# Nanobody designs against a bacterial type II toxin-antitoxin system RelE/ParE family toxin

Target sequence: MHFKDSKAQLFWLSLGSKQGLYPGIARILMRKLRMLDAARQLYDLREPPGNKFKALHGDRRGQFSIRVNAQYRICFNWSEEGARNIEVLDYHH

Starting nanobody (VHH), numbered sequentially along the chain: QVQLQESGGGLVQPGGSLRLSCAASGSISSFTILGWYRQPPGKQREWVATILSSGSTYYADSVKGRFAISRDNAKNTVYLQMNDLKPEDTAVYYCNARGPRIMSWGQGTQVTVSS

All structures and binding outcomes here are computational predictions, and none has been measured.

## T32Y

T32Y, compared with the starting design, is predicted to reduce affinity for the target. The binder's T32, in CDR1, makes no steady contact with the toxin, and with tyrosine there the complex cannot be modelled with confidence. No lost contact explains this, though the larger ring may disturb the loop. The starting design remains the current lead.

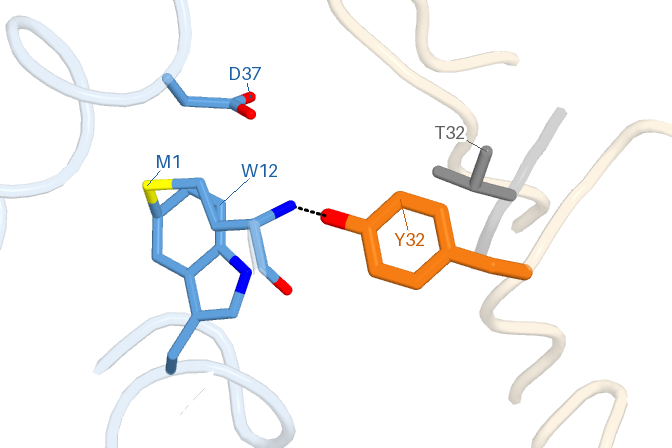
T32Y near target M1, W12 and D37, with the old side chain in gray, the new one in orange and target residues in blue. Here and below, any dashes link polar atoms that lie close in one sampled model; the description keeps to bonds found in a majority of the models.

## R101F/I102Q

R101F/I102Q: a better binder, as predicted. In CDR3, R101 hydrogen-bonds to the backbone of target A38 and lies against A38 and R40, bringing two positive charges close together. F101 keeps only the packing on A38, and position 102 has no steady contact before or after. The binder's P100 gains contact with A38, while its W47 loses target K18.

Relief of charge repulsion is a plausible reason for the gain, but neither edit is tested alone. Both carry forward into the current lead.

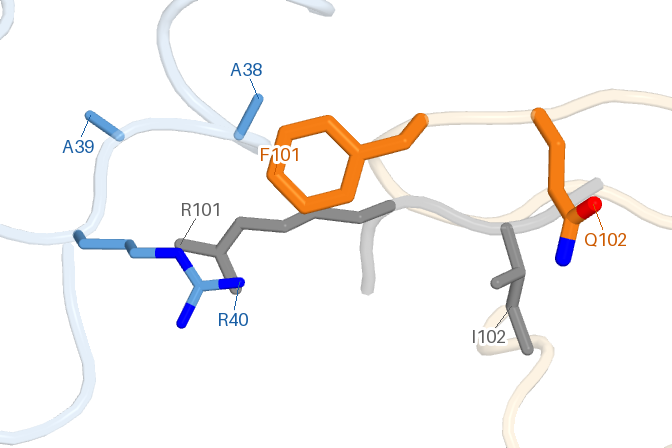
R101F/I102Q with target A38, A39 and R40.

## N96V/P100M

With N96V/P100M, predicted target binding is greatly diminished. In the current lead's CDR3, N96 only grazes target L15 and P100 rests on target A38. The variant has no reliable binding pose. Replacing proline may loosen the loop, and valine removes a polar group at its base, but the two effects cannot be separated. Neither edit is kept.

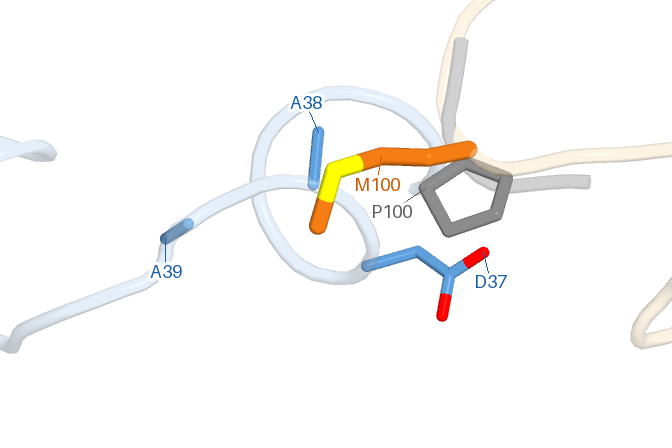
P100M, laid onto the earlier design's pose, with target D37, A38 and A39.

## R98L

R98L is predicted to bind the target less tightly than the current lead does. The binder's R98, in CDR3, hydrogen-bonds to the backbone of target W12 and L13 and packs against L15. With leucine, the model finds no convincing placement. Leucine is shorter and has no polar tip, so it probably cannot replace what arginine supplies. R98 stays.

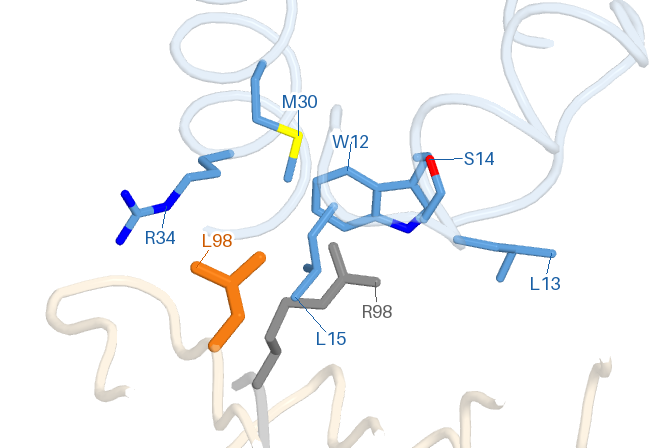
R98L with target W12, L13, S14, L15, M30 and R34.

## T50D/N96S

T50D/N96S: a far worse binder in the prediction. T50, in CDR2, hydrogen-bonds to the backbone of target L13, while the binder's N96 just brushes target L15. The double variant's pose is too uncertain to read. Aspartate would put a negative charge near a backbone carbonyl and a hydrophobic side chain, which is likely unfavorable, although N96S may also contribute. Both edits are dropped.

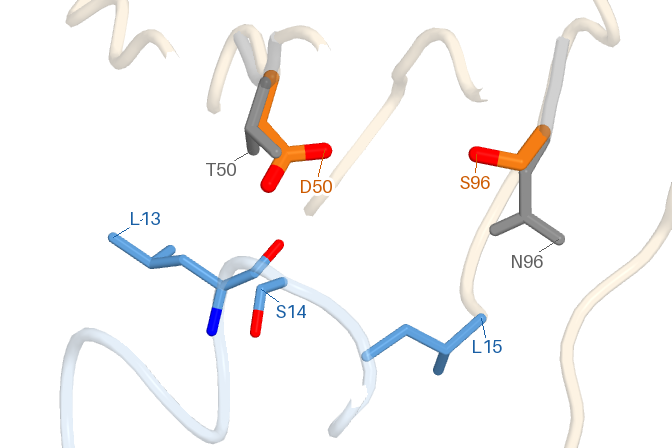
T50D/N96S, laid onto the earlier design's pose, with target L13, S14 and L15.

## I33L

For I33L, modelled target binding is sharply diminished. I33, in CDR1, packs against the ring of target W12, and the leucine variant does not dock confidently. The two side chains have the same size and similar hydrophobicity, so shape is the likely difference: isoleucine branches closer to the backbone, which may suit both the loop and the fit to W12. The current lead keeps I33.

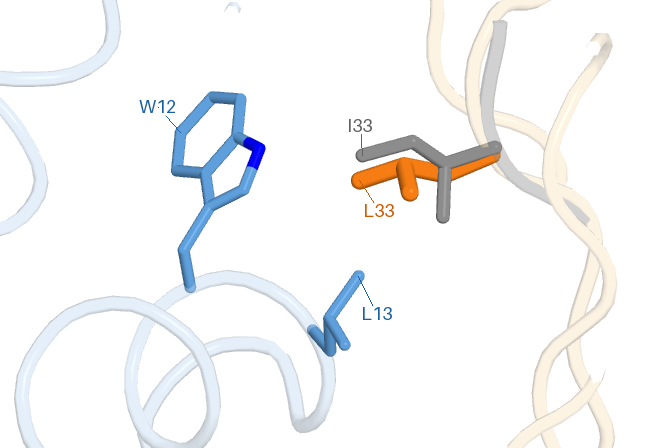
I33L, laid onto the earlier design's pose, with target W12 and L13.

## L52S

L52S, set against the current lead, is expected to lower affinity. L52, in CDR2, lightly touches target L13, whereas serine makes no steady contact. Elsewhere, the binder's F101 loses its packing on target A38. Even at the edge of the interface, a hydrophobic side chain seems to help, perhaps by covering L13. The edit is not kept.

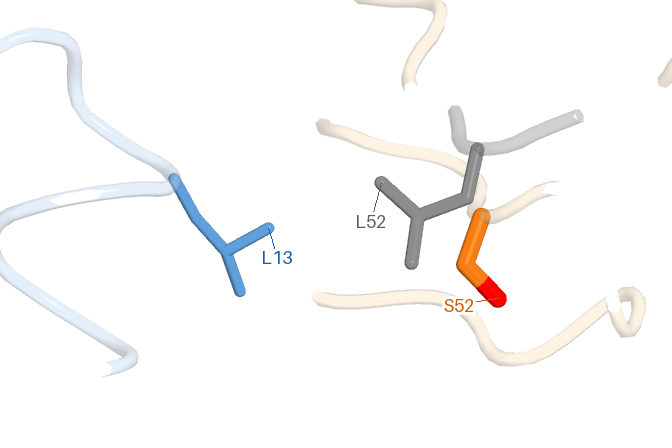
L52S with target L13.

## P100F

P100F: a much worse predicted binder. P100 sets its compact ring against target A38, and phenylalanine leaves the complex without a dependable pose. Proline restricts the backbone, so the edit may cost CDR3 its shape while adding more bulk than the surface at A38 accepts. This time the loss belongs to position 100 alone, and the proline stays.

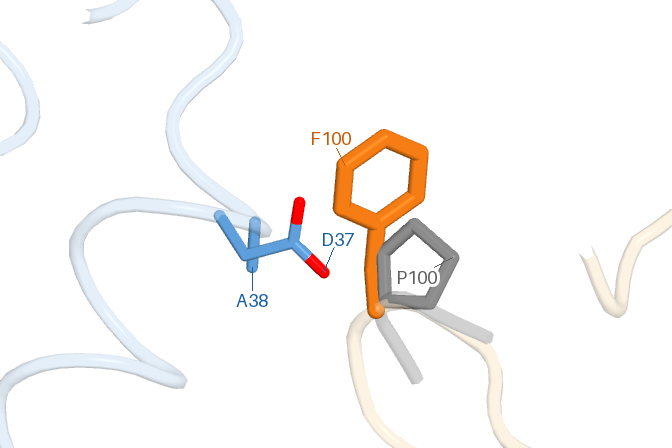
P100F, laid onto the earlier design's pose, with target D37 and A38.

## L52I

With L52I, computed target binding is enhanced. Isoleucine at this CDR2 position only skims target L13, just as leucine does, so the contacts do not explain the gain. It keeps the hydrophobic character that serine lacks, and its branching near the backbone may steady the local structure. L52I joins R101F/I102Q in the current lead.

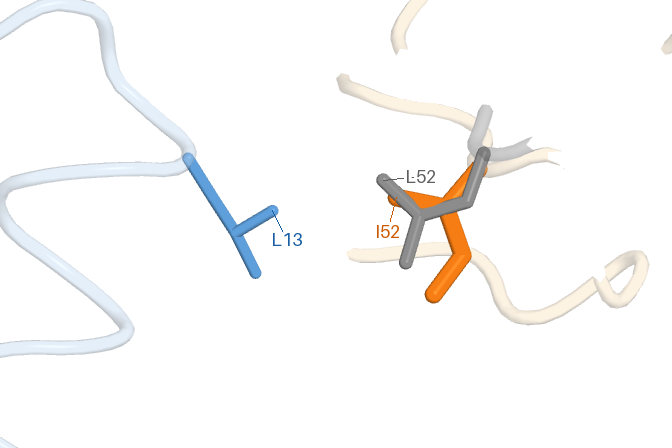
L52I with target L13.

## R98I

R98I, compared with the current lead, is predicted to reduce affinity greatly. Arginine's hydrogen bonds to the backbone of target W12 and L13 disappear, along with its packing on L15, and isoleucine makes only glancing contact with L13.

The binder also shifts. Its I33 moves from target W12 to Q9 and L13, and its Y37 gives up packing on S14 while gaining a hydrogen bond to the L13 backbone. The backbone of binder W47 loses a hydrogen bond to target S17. As with leucine, a short nonpolar side chain seems unable to anchor CDR3, and R98 is retained.

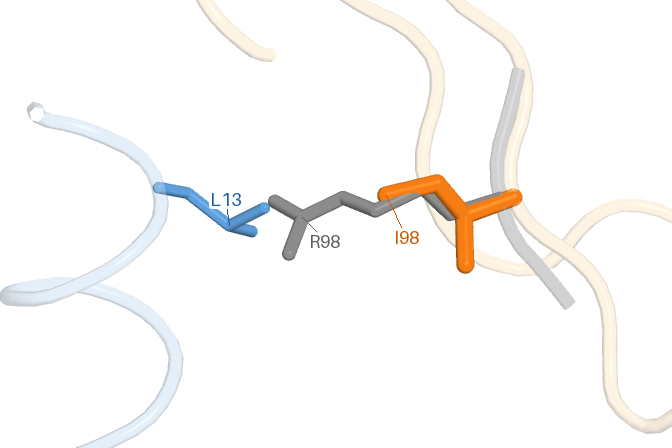
R98I with target L13, showing the old binder laid onto the new pose.

## Y58W

Y58W: a far worse binder, according to the model. Y58, in CDR2, lays its ring against target L13, and no trustworthy pose emerges with tryptophan. The larger double ring may not fit beside L13, or the lost hydroxyl may matter in a way the contacts do not show. Y58 stays.

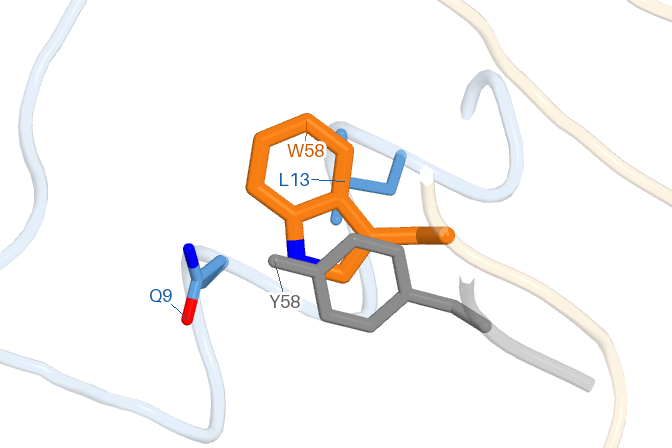
Y58W with target Q9 and L13.

## G99W

G99W leaves predicted target binding heavily diminished. G99, in CDR3, is only marginally in contact with target D37, and the variant cannot be placed on the toxin with confidence. Glycine allows backbone angles that other residues disfavor, so it may be needed for the turn leading into P100. The edit is discarded.

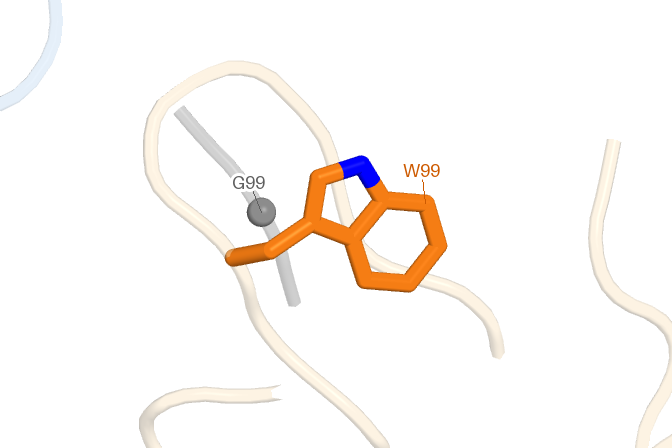
G99W, with no target residue close enough to be drawn.

## T50L

T50L is predicted to weaken binding greatly relative to the current lead. The binder's T50 both packs on target L13 and hydrogen-bonds to its backbone, but leucine keeps only the packing.

The pose shifts as well. Binder I33 trades target W12 for L13, W47 trades L10 for K18, and Y37 loses its packing on S14 while gaining a hydrogen bond to the L13 backbone. Threonine's small size and hydroxyl probably hold the binder in register, so T50 is kept.

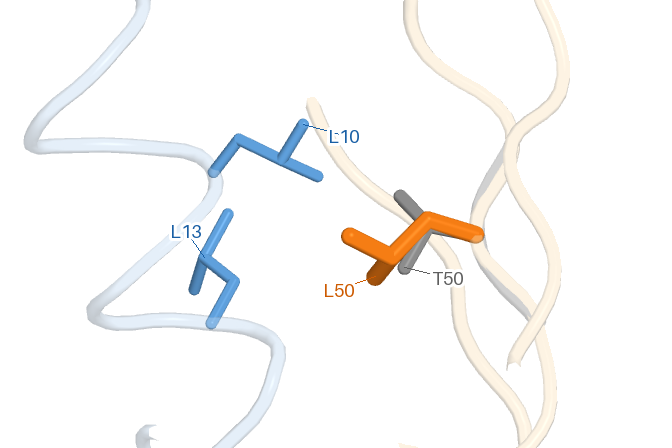
T50L with target L10 and L13, showing the old binder laid onto the new pose.

## R98Y

R98Y: a better predicted binder. Tyrosine gives up arginine's hydrogen bonds to the backbone of target W12 and L13. It still packs on L15, now also packs on W12 and R34, and hydrogen-bonds to D37.

Nearby, binder I33 gains contact with target L15 as Y37 and M103 lose it. Y37 forms a hydrogen bond to the backbone of target S14, and the W47 backbone loses its bond to S17.

Tyrosine appears to suit this mixed surface by offering a flat ring for packing and a polar tip that reaches D37. Leucine and isoleucine offer neither. R98Y enters the current lead.

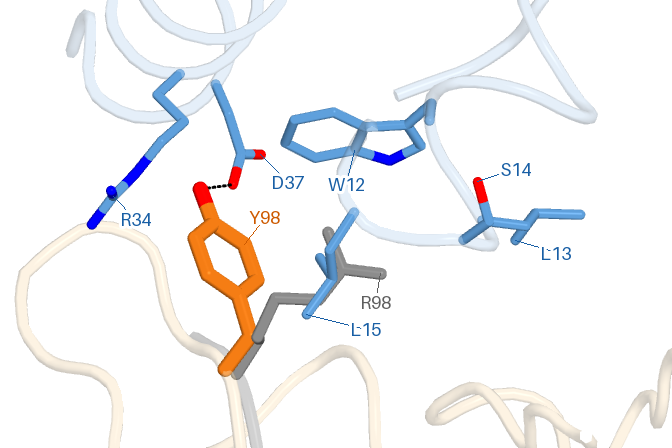
R98Y with target W12, L13, S14, L15, R34 and D37.

## Y98V

With Y98V, expected target binding is severely diminished. The binder's Y98 spans target W12, L15 and R34 and hydrogen-bonds to D37, while the valine variant yields no credible pose. Valine is probably too short to bridge those residues, and its side chain cannot hydrogen-bond, in line with the other aliphatic edits here. Y98 stays.

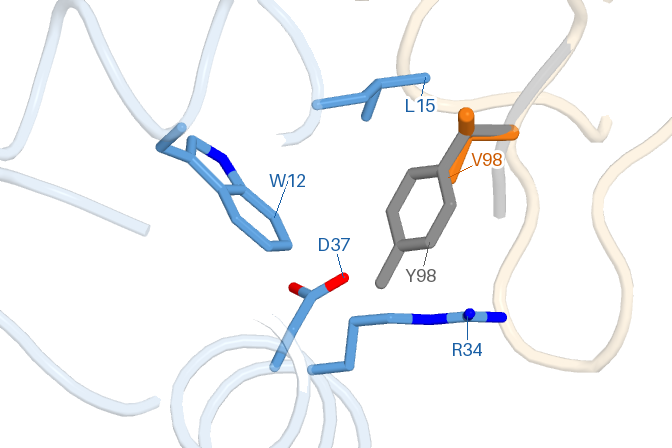
Y98V, laid onto the earlier design's pose, with target W12, L15, R34 and D37.

## Y98W

Y98W, compared with the current lead, is predicted to cut affinity sharply. Tyrosine's fit among target W12, L15, R34 and D37 gives way to an uncertain pose. Tryptophan is also aromatic and can donate a hydrogen bond, but it is wider and its donor sits on the side of the ring. The site therefore seems to need a polar group at the tip of a slimmer side chain. The edit is dropped.

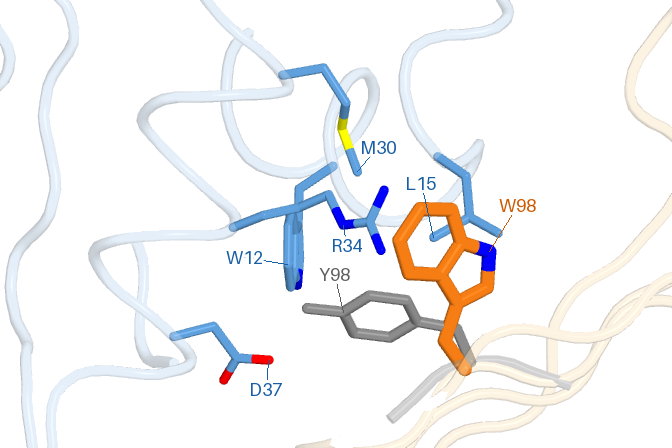
Y98W, laid onto the earlier design's pose, with target W12, L15, M30, R34 and D37.

## P100L

P100L: a worse binder by prediction. In the current lead, P100 packs on both target D37 and A38, whereas leucine holds no steady contact. Together with P100F, this suggests that proline's compact shape and backbone constraint matter more than hydrophobic bulk. P100 is retained.

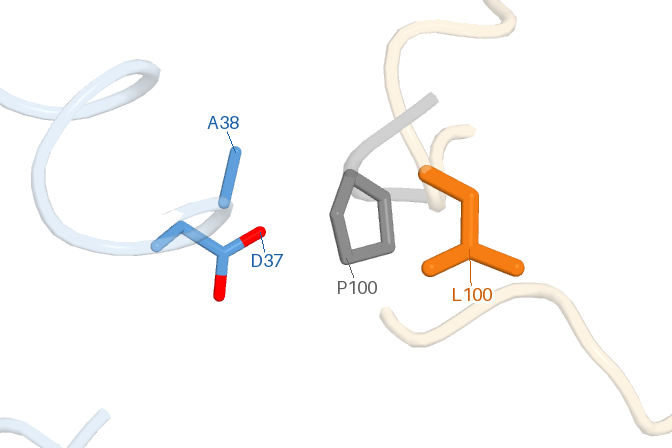
P100L with target D37 and A38.

## The resulting design

The best design overall carries L52I/R98Y/R101F/I102Q. It is predicted to bind far better than the starting nanobody, and its interface is modelled with confidence.

Final sequence: QVQLQESGGGLVQPGGSLRLSCAASGSISSFTILGWYRQPPGKQREWVATIISSGSTYYADSVKGRFAISRDNAKNTVYLQMNDLKPEDTAVYYCNAYGPFQMSWGQGTQVTVSS

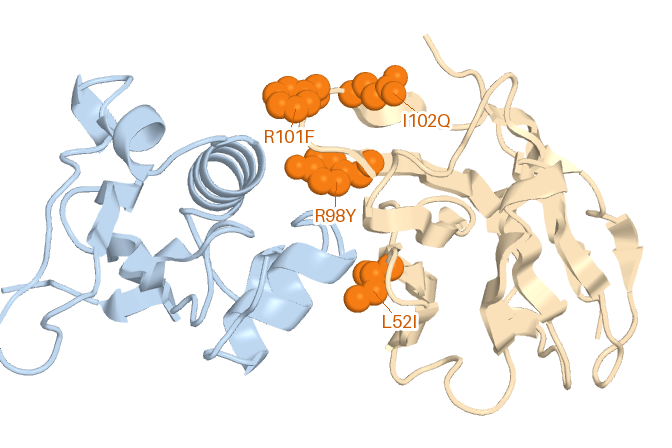
The whole final complex, with the target in pale blue, the binder in pale orange and side chains that differ from the start as orange spheres.

## What this target wants from a binder

The predictions favor a binder that grips the largely helical stretch from target L10 to L15 with closely fitted side chains. Binder I33 covers W12 and L15, while T50 and Y58 meet L13, with threonine's hydroxyl bonding to its backbone. The framework contributes too: Y37 packs and hydrogen-bonds at S14, and W47 covers L10, S14 and K18, although neither is varied here. At position 52, isoleucine is preferred to leucine, and leucine to serine.

In CDR3, position 98 favors a long side chain with a polar tip, ideally tyrosine, which links target W12 and L15 to R34 and D37. G99 and P100 probably shape the loop against D37 and A38. An uncharged F101 on A38 appears preferable to arginine beside target R40, with the caveat that it is tested only alongside Q102.

The predictions argue against aliphatic residues or tryptophan at 98, leucine at 50, bulky additions at 32, 58 or 99, and replacing P100. Even swaps that look conservative, such as I33L and Y58W, carry large predicted losses, so side-chain shape seems to count as much as chemical class.